Researcher: The target is a bacterial DUF3263 domain-containing protein.

Target sequence: MTLSDRDLAFLAFEGEWRRHAGAKEEAIRAEFGLTPARYYQVLGRLIDTPDALAHDPMLVRRLRRRRDDAADQHRSRLGRAASR

Starting minibinder: MKKKKKHKVTQEELEEIADKFMREYSKNNPSREEIIEEYEAALEEFIEEAGDGSEETLALYNQQIDQFYWFLD

Modeller: Every structure and effect here is a computed prediction, not a measurement.

Researcher: The first candidate carries the binder mutations I65->Q and F71->K. I65 rests on target H74, and F71 on target A21, E25 and Y40. What happens to binding?

Modeller: Predicted binding falls sharply, so the starting design remains the incumbent. No reliable pose emerges. Burying a charge in place of the ring may be costly, but either mutation could be responsible.

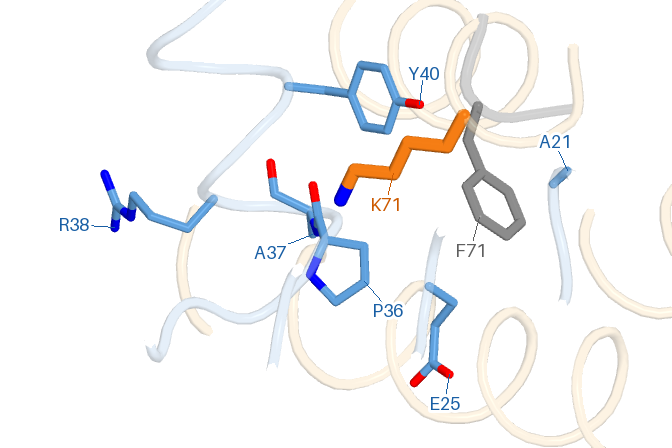
F71->K laid onto the earlier pose near target A21, E25 and Y40, with the old side chain gray, the new one orange and target residues blue. Here and below, any dashes link polar atoms that lie close in one sampled model; only those that persist from model to model count as bonds in the text.

Researcher: Binder W70 nestles against target Y40, L43, G44, I47 and R67. Would W70->L lose grip?

Modeller: Yes, its modelled grip loosens, and tryptophan stays. Leucine reaches target L63 but leaves L43 and G44, probably filling this largely hydrophobic pocket less completely.

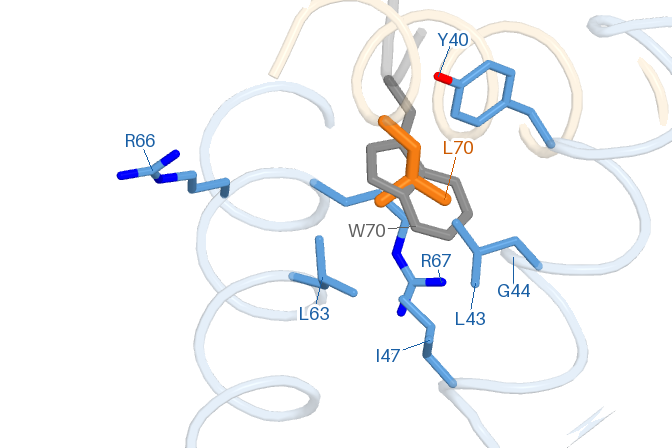
W70->L among target Y40, L43, G44, I47 and L63.

Researcher: Binder M22, in the first helix, lies against target P36 and A37. Does M22->Y hold on more tightly?

Modeller: Seemingly yes, by prediction, and it becomes the incumbent. Tyrosine keeps the same partners, and its rigid ring may cover the proline better than flexible methionine does.

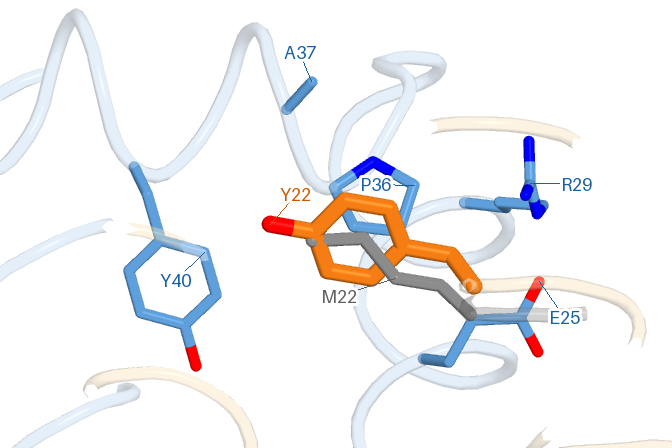
M22->Y beside target P36, A37 and Y40.

Researcher: Binder Q67, in the third helix, now leans on target Y40. Does Q67->N compromise recognition?

Modeller: No, predicted recognition improves, and the mutation is kept. Asparagine still meets target Y40, while binder D73 loses a salt bridge to target R66. The contacts do not explain the gain.

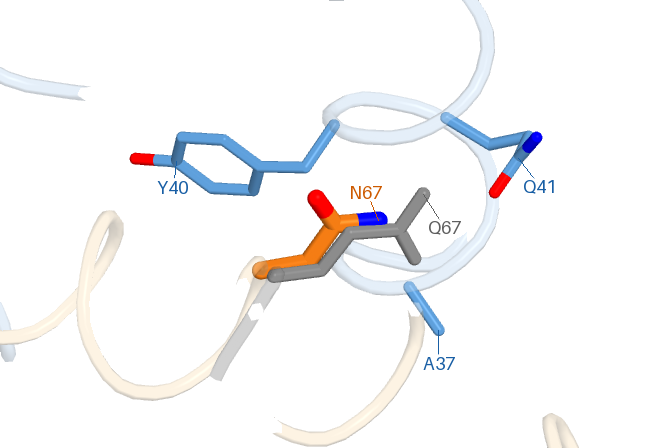
Q67->N near target A37, Y40 and Q41.

Researcher: Take E12->Y with I36->L. Binder E12 grazes target R38, and I36 sits against target R77. What happens to binding?

Modeller: Predicted binding stays about level, so neither is adopted. Tyrosine finds no lasting partner and leucine only brushes target R77, which gains a salt bridge from binder E33. Both positions look peripheral.

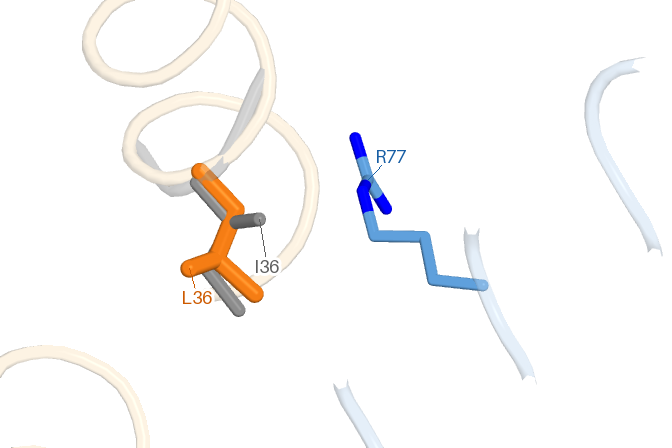
I36->L beside target R77.

Researcher: Binder S26 hydrogen-bonds to target E25 and the G22 backbone, while terminal D73 skims target R66 and Q73. Would S26->A with D73->Q lose grip?

Modeller: No, the computed grip tightens, and both carry forward. Alanine still fits against target G22 and E25. The new glutamine touches target A70 and hydrogen-bonds to the R66 backbone, and binder N67 gains a bond to target Q41. Those bonds or alanine's preference for helices could contribute.

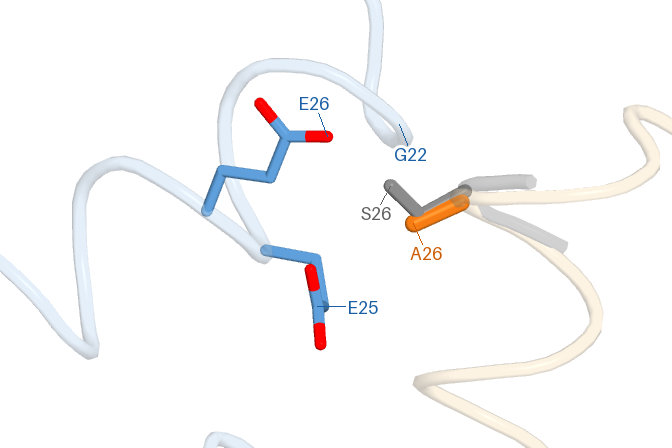
S26->A near target G22, E25 and E26.

Researcher: Binder W70 now touches target R66 as well as its earlier pocket. Does W70->M hold on more tightly?

Modeller: Seemingly not; its predicted grip loosens, and the incumbent stands. Methionine retains only target R67. As with leucine, hydrophobicity apparently cannot replace the broad indole ring.

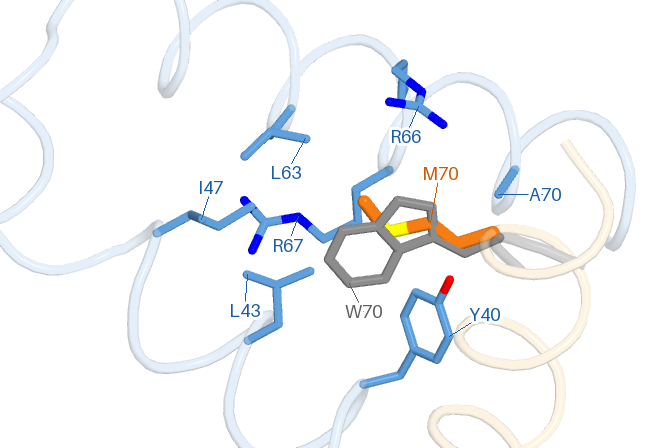
W70->M among target Y40, L43, I47 and R67.

Researcher: Binder Y22 covers target P36 and A37, Q64 brushes target A37 and Q41, and F71 meets target A21, E25 and Y40. Do Y22->F, Q64->Y and F71->L together compromise recognition?

Modeller: Yes, predicted recognition suffers badly, and all are dropped. Binder F22 trades target A37 for E25, and the new tyrosine stays marginal. Binder L71 touches target P36 and Y40 but leaves A21 and E25. Disturbed aromatic packing is plausible, though no single mutation can be blamed.

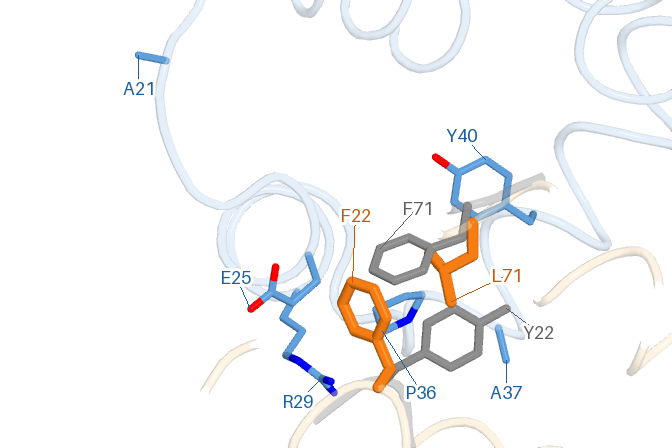
Y22->F and F71->L near target A21, E25, P36 and Y40.

Researcher: Binder D66 touches target A71 and hydrogen-bonds to H74, while F71 has its usual partners. What happens to binding with D66->T and F71->I?

Modeller: Predicted binding drops steeply, so the incumbent stays. The candidate has no trustworthy pose. Each replacement of binder F71 so far accompanies a large loss, suggesting the ring matters, although none comes alone.

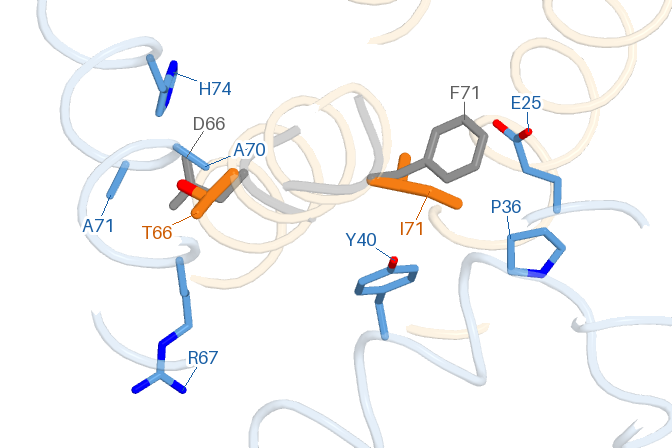
F71->I and D66->T near target E25, Y40, A71 and H74.

Researcher: Binder E15 forms a salt bridge with target R38, R23 lies against target R29, and Y25 covers target A21 and G22. Would E15->Y, R23->Y and Y25->D together lose grip?

Modeller: Yes, the modelled grip loosens, and none is kept. Binder Y15 touches target A37, R38 and Q41 without the salt bridge, and Y23 hydrogen-bonds to target R29. Binder D25 gives up the ring's packing and approaches the negative target E25. Repulsion and lost contacts may outweigh the gains.

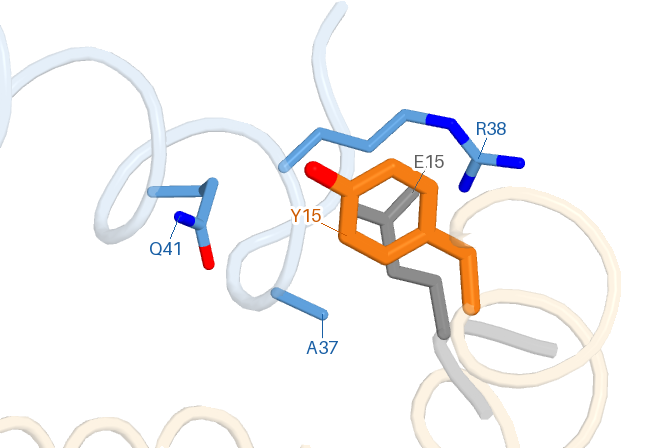
E15->Y beside target A37, R38 and Q41.

Researcher: Binder Y22 spans target P36 and A37, and R32 hydrogen-bonds to target Q73. Does Y22->L with R32->T hold on more tightly?

Modeller: Seemingly not; the predicted grip is far looser, and both are discarded. Leucine keeps only target P36, and threonine has no stable contact. Lost ring coverage, lost reach or both could account for it.

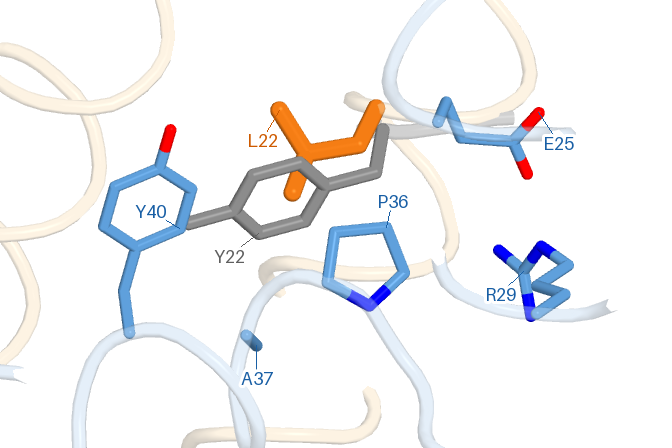
Y22->L near target P36, A37 and Y40.

Researcher: Binder D19 pairs with target R29 in a salt bridge and touches T35. Does D19->N compromise recognition?

Modeller: No, predicted recognition is essentially unaffected, and the incumbent remains. Asparagine hydrogen-bonds to target T35 and the A37 backbone, perhaps offsetting the lost salt bridge and bonds lost elsewhere.

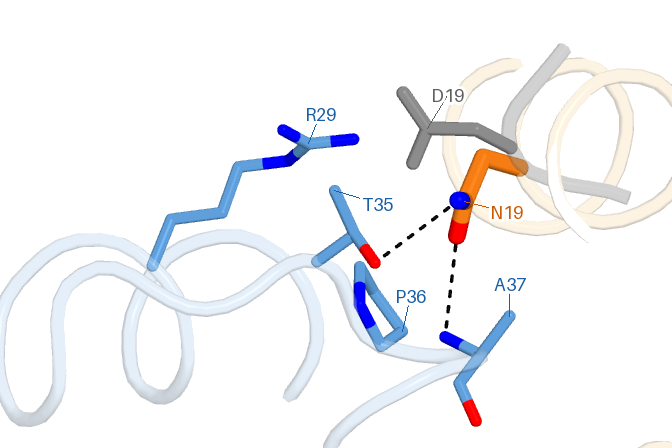
D19->N near target R29, T35 and A37.

Researcher: Binder Q11 touches target Q41 and hydrogen-bonds to it. What happens to binding with Q11->I?

Modeller: Computed binding stays about the same, so glutamine is retained. Isoleucine preserves the contact without the hydrogen bond, which suggests that bond is dispensable.

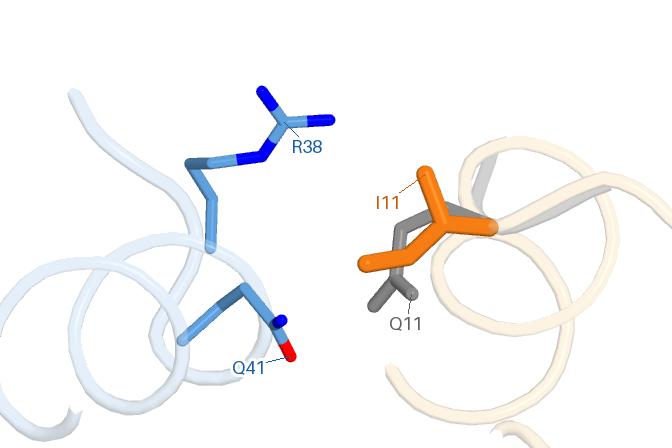
Q11->I beside target R38 and Q41.

Researcher: Binder R23 sits against the similarly charged target R29, and E40 hardly reaches target H74 and R77. Would R23->K with E40->A lose grip?

Modeller: No, the expected grip is similar, and the incumbent stays. Lysine keeps the same charge beside target R29, while alanine makes no lasting contact, probably giving up little.

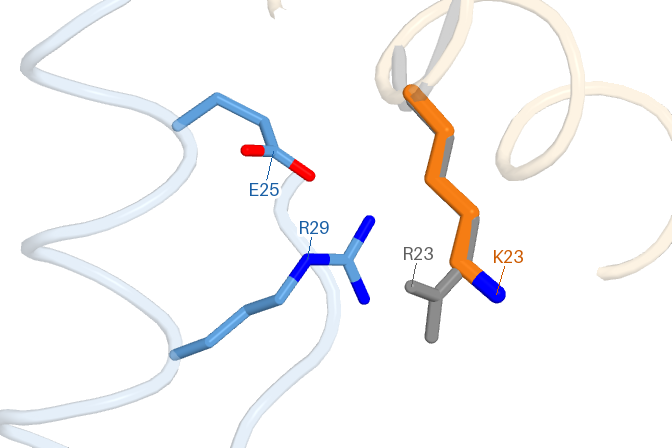
R23->K near target E25 and R29.

Researcher: Binder D19 pairs with target R29, N67 touches target Y40 and bonds to Q41, and L72 grazes target A21. Does combining D19->R, N67->Y and L72->I give a tighter hold?

Modeller: Seemingly not; the modelled hold is much weaker, so all are set aside. Arginine finds no steady partner, tyrosine lies on target A37, Y40 and Q41, and isoleucine remains marginal. Binder E15 also loses its salt bridge to target R38. Charge reversal near target R29 or crowding by the tyrosine may be responsible.

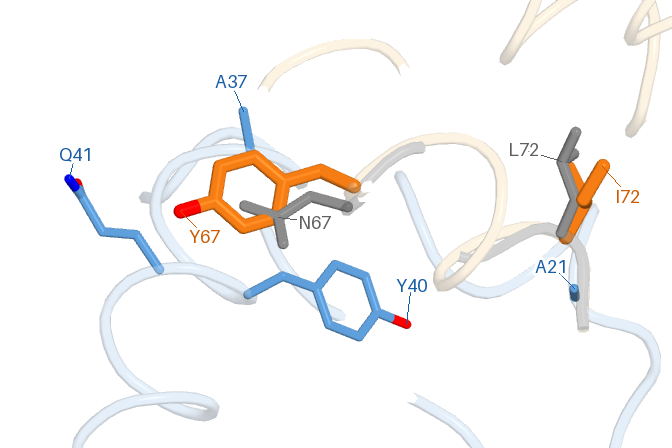
N67->Y and L72->I near target A21, A37, Y40 and Q41.

Researcher: Binder A26 fits against target G22 and E25, E40 skims target H74 and R77, and I65 rests on target H74. Do A26->L, E40->D and I65->L compromise recognition?

Modeller: Yes, severely in the prediction, and none carries forward. Both leucines keep their predecessors' partners, aspartate makes no stable contact, and binder Q73 loses its bond to target R66. Leucine may be too bulky beside target G22, but the contacts leave so large a loss unexplained.

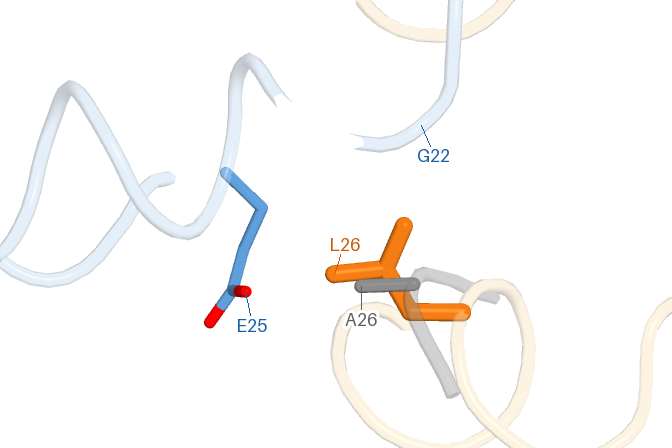
A26->L beside target G22 and E25.

Researcher: Consider D19->N, E38->R and G53->T. Binder D19 meets target R29 and T35, while E38 in the second helix and G53 in a loop have no steady target partners. What happens to binding?

Modeller: Predicted binding increases, making this the incumbent. Asparagine again bonds to target T35 and the A37 backbone, and binder Y22 gains contact with target Y40. Since D19->N alone is neutral, the other mutations may help indirectly, though neither settles against the target.

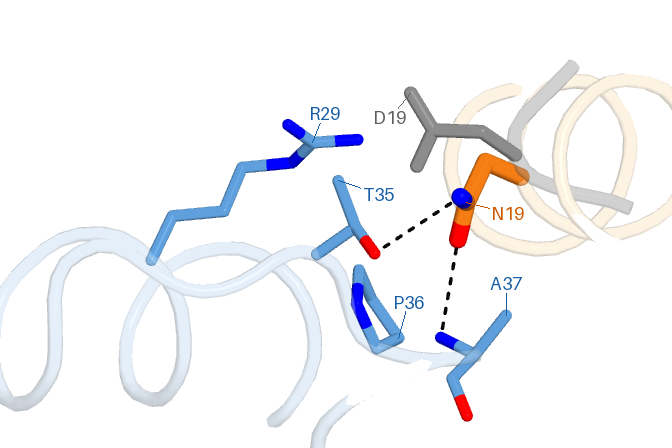
D19->N among target R29, T35, P36 and A37.

Researcher: Binder N29, in a loop, has no lasting target contact, and I36 leans on target R77. Would N29->Q with I36->V lose grip?

Modeller: No, the computed grip hardly changes, and neither is adopted. Glutamine just brushes target H20, and valine still meets R77, apparently doing isoleucine's job.

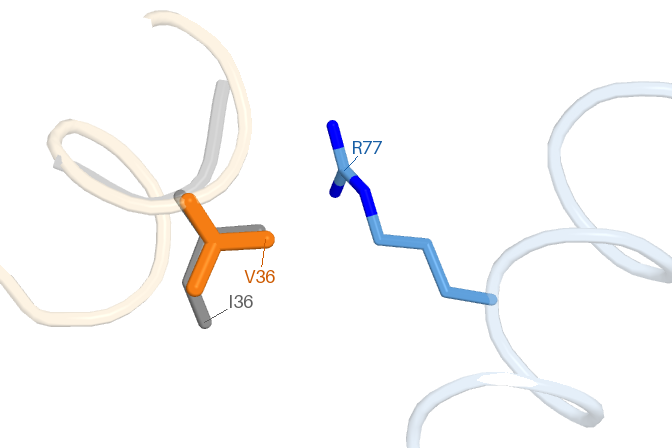
I36->V beside target R77.

Researcher: Which design is best overall?

Modeller: The one carrying D19->N, M22->Y, S26->A, E38->R, G53->T, Q67->N and D73->Q. It has a confidently modelled interface and is predicted to bind far better than the start.

Final sequence: MKKKKKHKVTQEELEEIANKFYREYAKNNPSREEIIERYEAALEEFIEEAGDTSEETLALYNQQIDNFYWFLQ

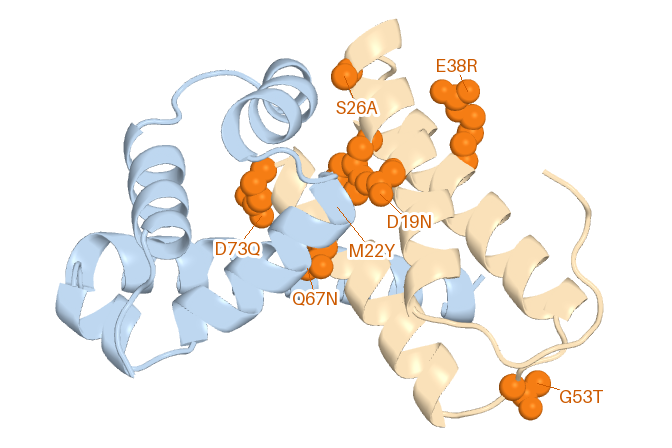
The final complex, with the target pale blue, the binder pale orange and side chains that differ from the start as orange spheres.

Researcher: What does this target want from a binder?

Modeller: The predictions favor an aromatic core on the binder's first and third helices. Single mutations support tryptophan at 70, against target Y40, L43, G44, I47 and R67, and tyrosine at 22, over target P36 and A37. Phenylalanine at 71, against target A21, E25 and Y40, also looks important, though that rests on combined mutations.

Around the core, they favor a compact asparagine at binder position 67 and, less certainly, alanine at 26 with glutamine at 73. Contacts that seem worth keeping are binder E15 with target R38, Y25 with target A21 and G22, R32 with target Q73, and D66 with target H74 and R75. Binder position 19 accepts aspartate or asparagine, while 11, 12, 29 and 36 tolerate the changes tried.

They disfavor swapping the core rings for aliphatic side chains. More tentatively, they argue against bulk at binder positions 26 and 67, negative charge at 25 and positive charge at 19.